# Minibinder substitutions against a YgiT-type zinc finger domain

The target is a YgiT-type zinc finger domain from Bacillota; the sequence modelled here may be one domain of a longer protein. Domains of this type typically use cysteine pairs to hold a zinc ion.

Target sequence: MIKNSFTTHVVNYSNSVIIIKNVPCEECEQCGEIFYTDEVAEQLEKLVEAAKSLLQDISVIDYSKVA

The binder is an 86-residue helical minibinder.

Starting design: SSELEELIDAIQDVVEQIGDPELEELFRALASADLSDPEELKRIASAIRKVAERKLAEVSSSRQRQLYRNLLTIIKAFARLLDRQQ

This is the structural model for those sequences.
């Protein structure tokens, strides 16, 4: 049993922390595990790679504002 | 607005997903704190970090462990930001 939800995706990379808020996900109602669709996973990958290139200690990105 | 406010919002989201009463109490203190008082913010952030580290050792759910690791990453970034803005 899966429901649509939102989560905060956090990547700790070298000297940087990348925080992506409001990421759409699917959540198992039984165990709470979350899953990303292929489309969302691809977008997350792009956002994470772009944030890594900015050479900033902290990046906070709102997923809902980049669509 | 400020990176501090964005990090506090991210901390709130993760604490709410964890659902631990002790962390929720500490977050309420953080949310009520004077954003211009970095020493108060650091003290509360340190308390959150210590509780999260202790409880991470106790949880067995992979989802809960990931939530605690996310919280620890964000709270450490919050502490670093406070140091830079002084």
């Amino acid at each position: 049993m899966i429901k649509n939800s939102f989560t905060t995706h956090v990547v700790n990379y070298s000297n940087s922390v990348i925080i992506i808020k409001n990421v759409p996900c699917e959540e198992c109602e039984q165990c709470g595990e979350i899953f990303y669709t292929d489309e969302v996973a691809e977008q997350l990958e792009k956002l994470v790679e772009a944030a890594k290139s900015l050479l900033q200690d902290i990046s906070v990105i709102d997923y809902s504002k980049v669509a | 607005s400020s990176e501090l406010e964005e990090l506090i919002d991210a901390i709130q989201d993760v604490v709410e997903q964890i659902g631990d009463p002790e962390l929720e109490e500490l977050f309420r203190a953080l949310a009520s704190a004077d954003l211009s008082d970095p020493e108060e913010l650091k003290r509360i952030a340190s308390a959150i970090r210590k509780v999260a580290e202790r409880k991470l050792a106790e949880v067995s759910s992979s989802r809960q462990r990931q939530l605690y690791r996310n919280l620890l990453t964000i709270i450490k970034a919050f502490a670093r930001l406070l140091d830079r803005q002084q």

The target's site is mostly strand. Val10, Val17, Ile19, Ile34, Ile58 and Val60 give it a greasy character, while Thr7, Thr8 and Asn12 add polar groups. Lys21 brings a positive charge, and Glu33 and Asp57 bring negative ones. The binder covers this surface with helix 1 and helix 4. In the starting model, binder Leu7 lies against target Ile58, and binder Ile74 and Ala77 sit over the valines and isoleucines. At the edges, binder Asp9 pairs with target Lys21 and binder Arg84 with target Asp57.

Structures and outcomes alike are computed, not measured: a structure prediction model scores each interface, and the effect on binding is read from that score. Each design below is compared with the template, meaning the best design so far.

## p.Glu3Asp

Glu3 is near the start of the binder's helix 1, where it makes only slight contact with target Ile58. This substitution keeps the negative charge and shortens the side chain.

Annotation for p.Glu3Asp: predicted affinity-neutral. The template stays as it is. Asp3 no longer reaches the target reliably, and since the original contact is so light, there is probably little to lose.

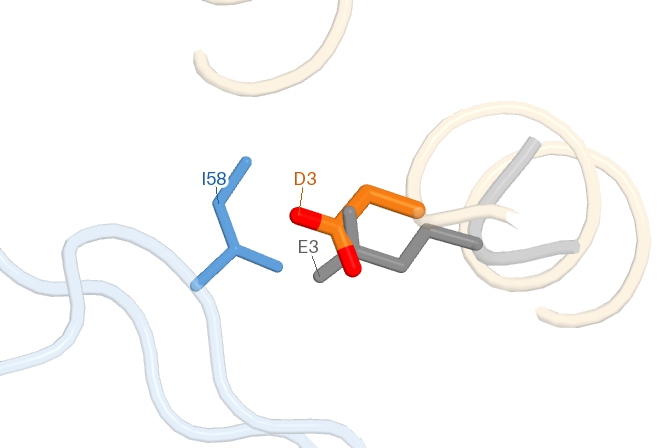
Close-up of p.Glu3Asp, with the old side chain in gray, the new one in orange and the target's Ile58 in blue. Dashes in these pictures mark polar contacts in a single prediction; the description keeps to bonds found in a majority of the models.

## p.Glu6Asn

Glu6, also on helix 1, rests against target Val60. Asparagine is shorter and removes the charge, but remains polar.

Due to p.Glu6Asn, the interaction is expected to be essentially undisturbed, and the template is kept. Asn6 still lies against Val60. Elsewhere, binder Leu81 loses its contact with target Ile58, with no clear predicted penalty. The charge at position 6 seems unnecessary, which is reasonable beside a nonpolar valine.

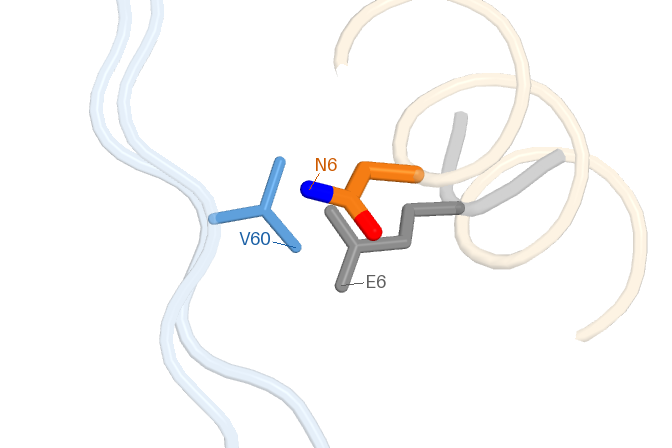
Close-up of p.Glu6Asn, showing the target's Val60.

## p.Lys55Gly

Lys55 belongs to helix 3 and has no lasting contact with the target. Glycine removes the whole side chain, and with it a positive charge.

The p.Lys55Gly variant, set against the template, is predicted to be a roughly equivalent binder of the target, so the template does not change. Gly55 makes no lasting contact either. Two differences appear at a distance: binder Gln17 gains a hydrogen bond to target Thr7, and binder Leu81 loses Ile58. A position away from the interface would be expected to have little direct influence.

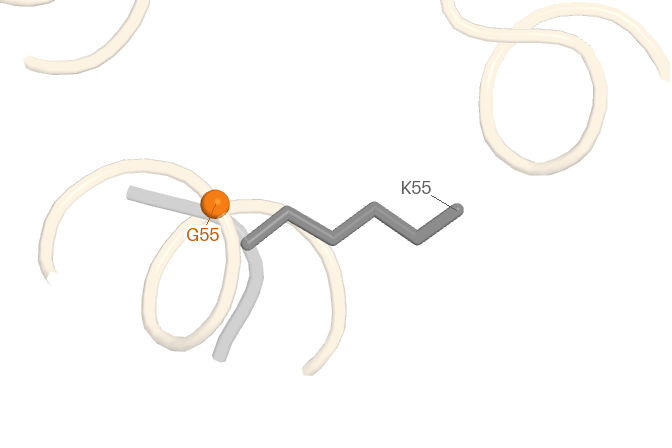
Close-up of p.Lys55Gly, with no target residue near enough to be drawn.

## p.Ser62Ala

Ser62 sits at the beginning of helix 4 and hydrogen-bonds to target Glu33. Alanine is similar in size but lacks the hydroxyl, so its side chain cannot make that bond.

Annotation for p.Ser62Ala: affinity-neutral by prediction, with the template retained. Ala62 only grazes target Cys31, Gly32 and Glu33. The lost hydrogen bond appears to contribute little in the model.

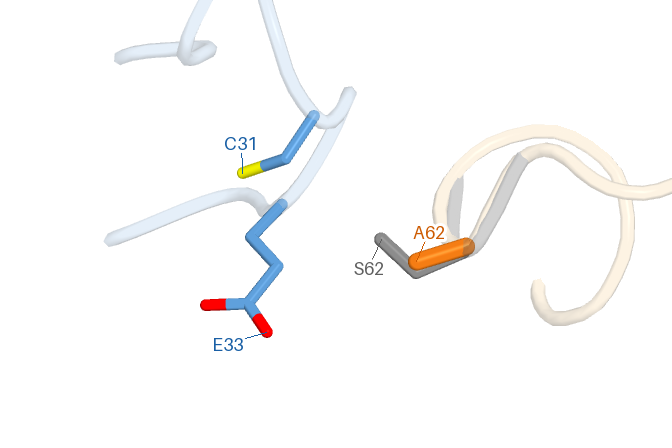
Close-up of p.Ser62Ala, with the old binder laid onto the new pose and the target's Cys31 and Glu33 shown.

## p.Glu6Leu

This design returns to Glu6 and its contact with target Val60. Leucine replaces a charged side chain with a nonpolar one.

Due to p.Glu6Leu, the interaction is modelled as more or less undisturbed, and the template carries on unchanged. Leu6 occupies the same place against Val60. A greasy side chain suits a valine in principle, but here it brings no clear predicted gain. Glutamate, asparagine and leucine all keep the contact and all rank about alike.

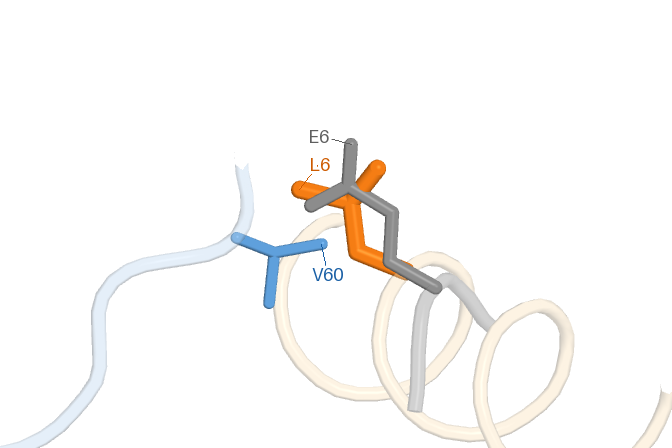
Close-up of p.Glu6Leu, showing the target's Val60.

## p.Ala77Asp

Ala77 is on helix 4, where its small side chain fits against target Val17 and Ile58. Aspartate is larger and carries a negative charge.

The p.Ala77Asp variant, set against the template, is predicted to be a far weaker binder of the target. The template is kept. The model no longer places the binder with confidence, so no new contacts can be described. The likely reason is that a charge is poorly matched to a nonpolar patch of valine and isoleucine.

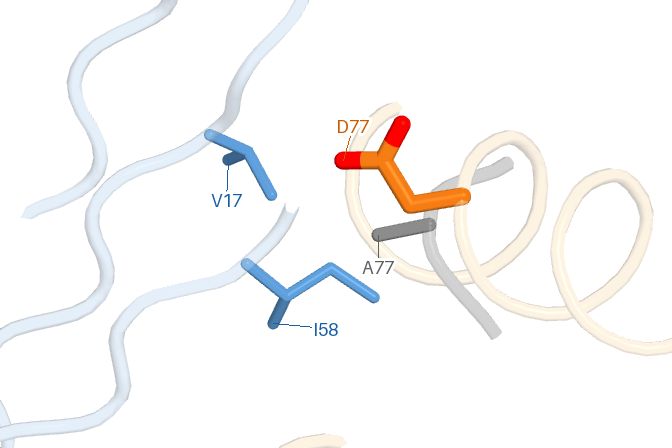
Close-up of p.Ala77Asp, showing the target's Val17 and Ile58.

## p.Leu7Tyr

Leu7 lies on helix 1 and covers target Ile58. Tyrosine is bulkier and aromatic, and it adds a hydroxyl.

Annotation for p.Leu7Tyr: predicted affinity-reducing, and the template remains in place. The pose is again uncertain, so the contacts of Tyr7 cannot be read. The extra bulk or polarity may fit badly where leucine sits, though this design cannot separate the two.

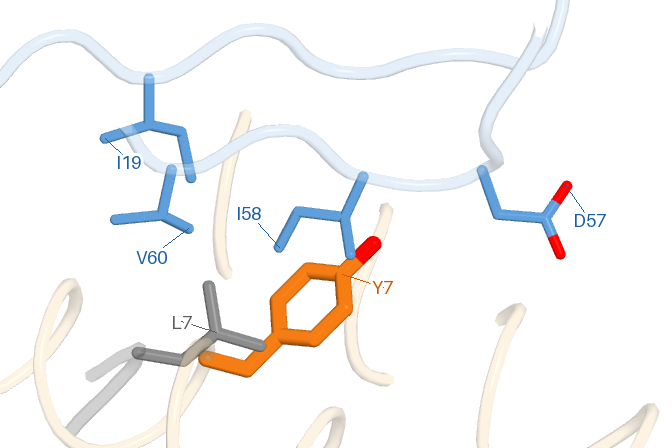
Close-up of p.Leu7Tyr, showing the target's Ile19, Asp57, Ile58 and Val60.

## p.Leu81Phe

Leu81, toward the end of helix 4, also rests against target Ile58. Phenylalanine is larger and aromatic, but still nonpolar.

Due to p.Leu81Phe, the interaction is predicted to be largely undisturbed, and the template holds. Phe81 keeps the contact with Ile58. Both side chains are hydrophobic, which probably explains why either is accepted.

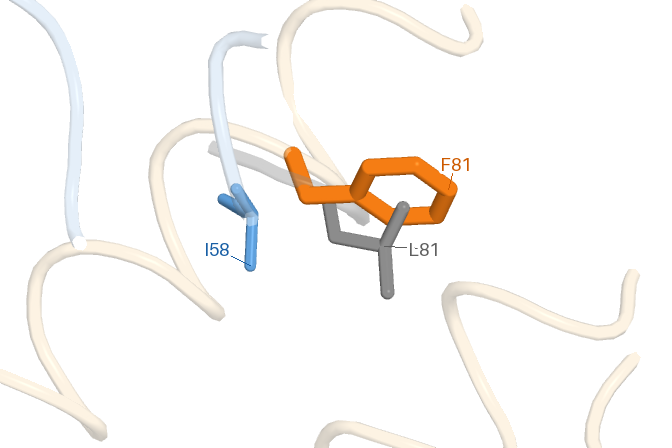
Close-up of p.Leu81Phe, showing the target's Ile58.

## p.Arg84His

Arg84, near the end of helix 4, lies along target Asp57 and forms a salt bridge with it. Histidine is shorter and often uncharged at neutral pH.

The p.Arg84His variant, set against the template, is computed to be a near-equivalent binder of the target, and the template is not replaced. His84 has no lasting contact with the target, so the salt bridge is gone. Its loss at little predicted cost suggests that this charge pair is not essential to the modelled interface.

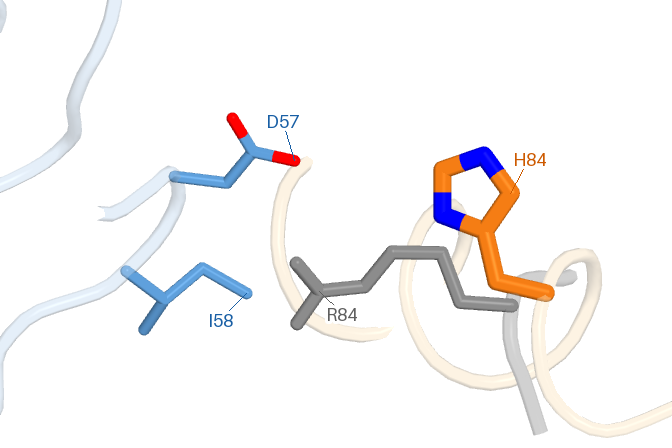
Close-up of p.Arg84His, showing the target's Asp57 and Ile58.

## p.Ile74Leu

Ile74 sits on the target-facing side of helix 4, against target Val10 and Ile19. Leucine has the same number of carbons, but branches at a different point.

Annotation for p.Ile74Leu: affinity-enhancing, as predicted. This design becomes the new template. Leu74 keeps Ile19 but loses Val10, and binder Ala77 loses its contact with target Val17. The contacts therefore do not explain the gain; they show only that a nonpolar side chain is retained.

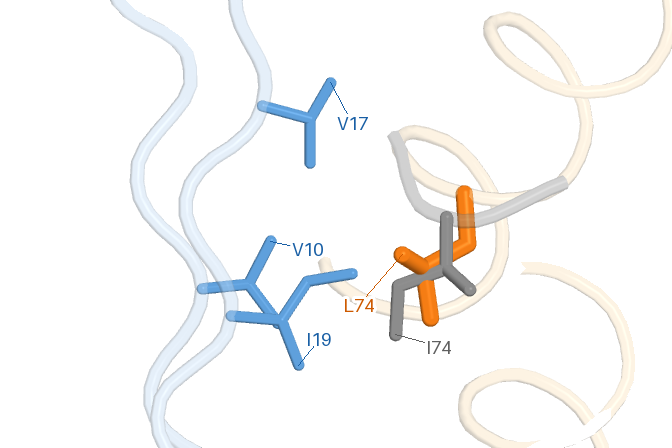
Close-up of p.Ile74Leu, showing the target's Val10, Val17 and Ile19.

## p.Asn70Asp

In the new template, Asn70 on helix 4 hydrogen-bonds to the backbone of target Thr8 and rests against target Val10. Aspartate is almost the same size but negatively charged.

Due to p.Asn70Asp, the interaction is predicted to be strongly reinforced, and this design is carried forward as the template. Asp70 still lies against Val10, but the hydrogen bond to Thr8 is no longer seen. The listed contacts offer no explanation for so large a gain.

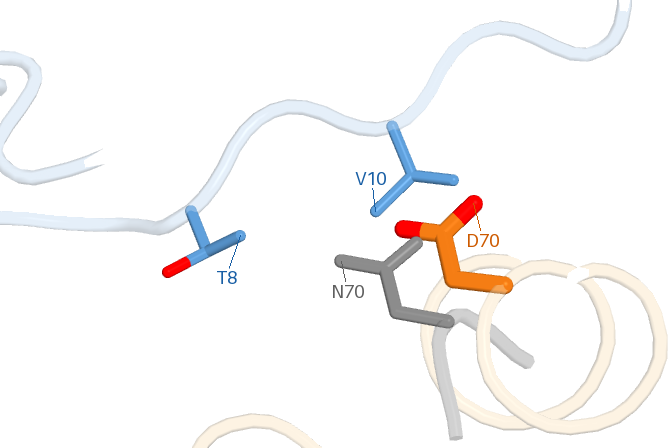
Close-up of p.Asn70Asp, showing the target's Thr8 and Val10.

## p.Gln17Glu

Gln17, on helix 1, makes only slight contact with target Thr7 and Thr8. Glutamate has nearly the same shape and exchanges a neutral amide for a negative charge.

The p.Gln17Glu variant, set against the template, is predicted to be a stronger binder of the target, and it takes over as the template. Glu17 now hydrogen-bonds to Thr7 and rests against it. This firmer contact with a polar residue is a plausible source of the gain.

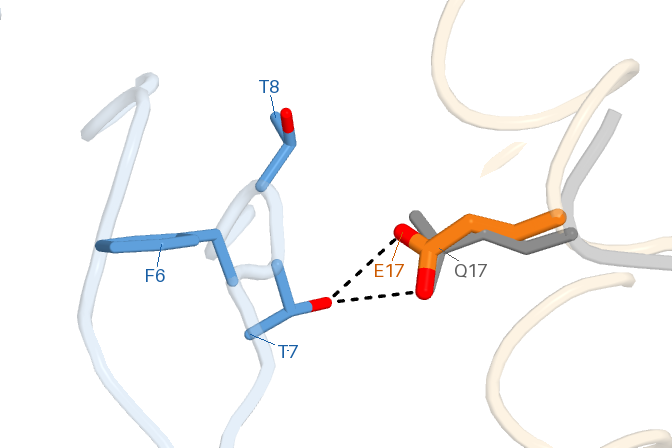
Close-up of p.Gln17Glu, showing the target's Phe6, Thr7 and Thr8.

## p.Asp13Glu

Asp13, one helical turn before Glu17, hydrogen-bonds to target Thr8. Glutamate keeps the charge on a longer side chain.

Annotation for p.Asp13Glu: affinity-reducing in the prediction, so the template stands. Glu13 merely skims Thr8 without the hydrogen bond, and binder Thr73 loses its contact with target Val10. With charge unchanged, side-chain length is the likely problem.

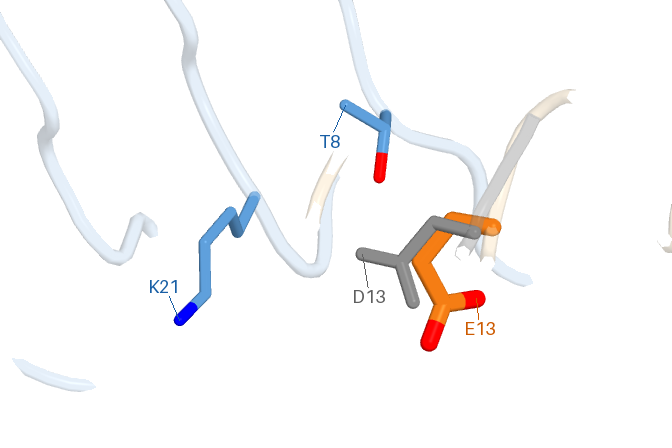
Close-up of p.Asp13Glu, showing the target's Thr8 and Lys21.

## p.Asp9Ser

Asp9 on helix 1 forms a salt bridge with target Lys21 in the starting model, but in the current template it only brushes that lysine. Serine is smaller and uncharged.

Due to p.Asp9Ser, the interaction is expected to be much the same, effectively undisturbed, and the template stays. Ser9 hydrogen-bonds to Lys21. That new bond may offset the loss of an opposite charge whose contact is already weak.

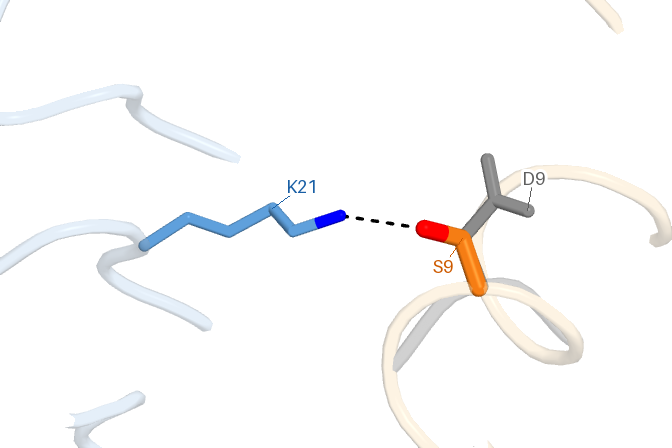
Close-up of p.Asp9Ser, showing the target's Lys21.

## p.Glu3Gln

Glu3 comes up again, now resting more fully against target Ile58 in the current template. Glutamine preserves the length and removes the charge.

The p.Glu3Gln variant, set against the template, is predicted to be an approximately equivalent binder of the target, and the template is unchanged. Gln3 keeps the contact with Ile58. A nonpolar neighbor gives the charge no obvious partner, which fits the small effect.

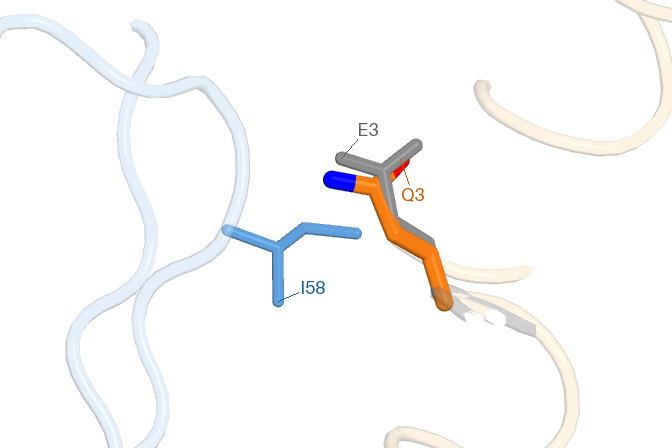
Close-up of p.Glu3Gln, showing the target's Ile58.

## p.Thr73Val

Thr73 on helix 4 touches target Val10, Asn12 and Val17. Valine has a similar shape but no hydroxyl.

Annotation for p.Thr73Val: affinity-neutral, again as a prediction, and the template is not replaced. Val73 keeps Asn12 and Val17 but loses Val10. The similar size of the two side chains probably limits the effect.

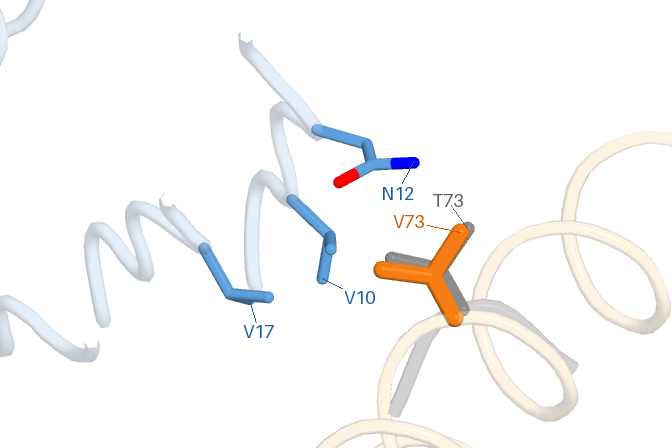
Close-up of p.Thr73Val, showing the target's Val10, Asn12 and Val17.

## The overall best design

The best design is the one reached with p.Gln17Glu, which carries p.Gln17Glu/p.Asn70Asp/p.Ile74Leu relative to the start. It is predicted to bind far better than the starting design, with a confidently modelled interface.

Final design: SSELEELIDAIQDVVEEIGDPELEELFRALASADLSDPEELKRIASAIRKVAERKLAEVSSSRQRQLYRDLLTLIKAFARLLDRQQ

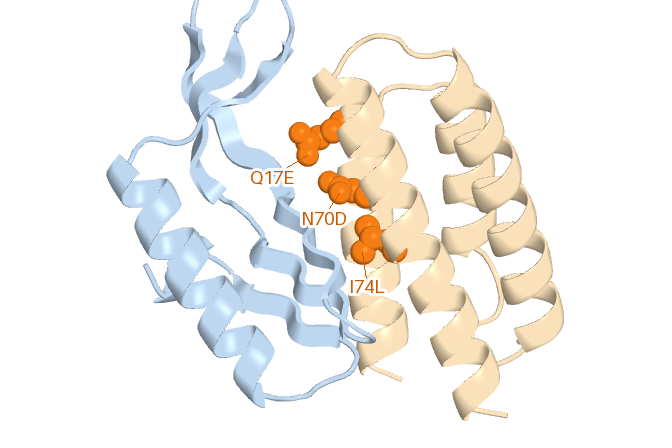
The whole final complex, with the target in pale blue, the binder in pale orange and the side chains that differ from the start as orange spheres.

## What this target wants from a binder

The predictions favor two helices laid across the strands, with nonpolar side chains over the target's valines and isoleucines. Position 77 calls for something small and uncharged such as alanine; aspartate there is the change to avoid most. Position 7 favors leucine over tyrosine. Position 74 favors leucine over isoleucine, although the contacts do not say why.

Near target Thr7 and Thr8, the predictions favor acidic side chains of the right length: glutamate at 17 and aspartate at 13, where glutamate is too long a replacement. Aspartate is also strongly favored over asparagine at 70, for reasons the contacts leave open. The gains at 70 and 17 are each seen on top of earlier substitutions, so their size in the starting design is unknown.

Other positions are more forgiving to the changes tried. Positions 3, 6, 9, 62, 73, 81 and 84 touch the target, yet their substitutions leave predicted binding about the same. Neither the salt bridge from Arg84 to target Asp57 nor the hydrogen bond from Ser62 to target Glu33 appears essential. Binder Ala10, against target Ile19, and Arg63, near target Thr7, Gly32 and Ile34, also belong to the final interface, but their importance is untested.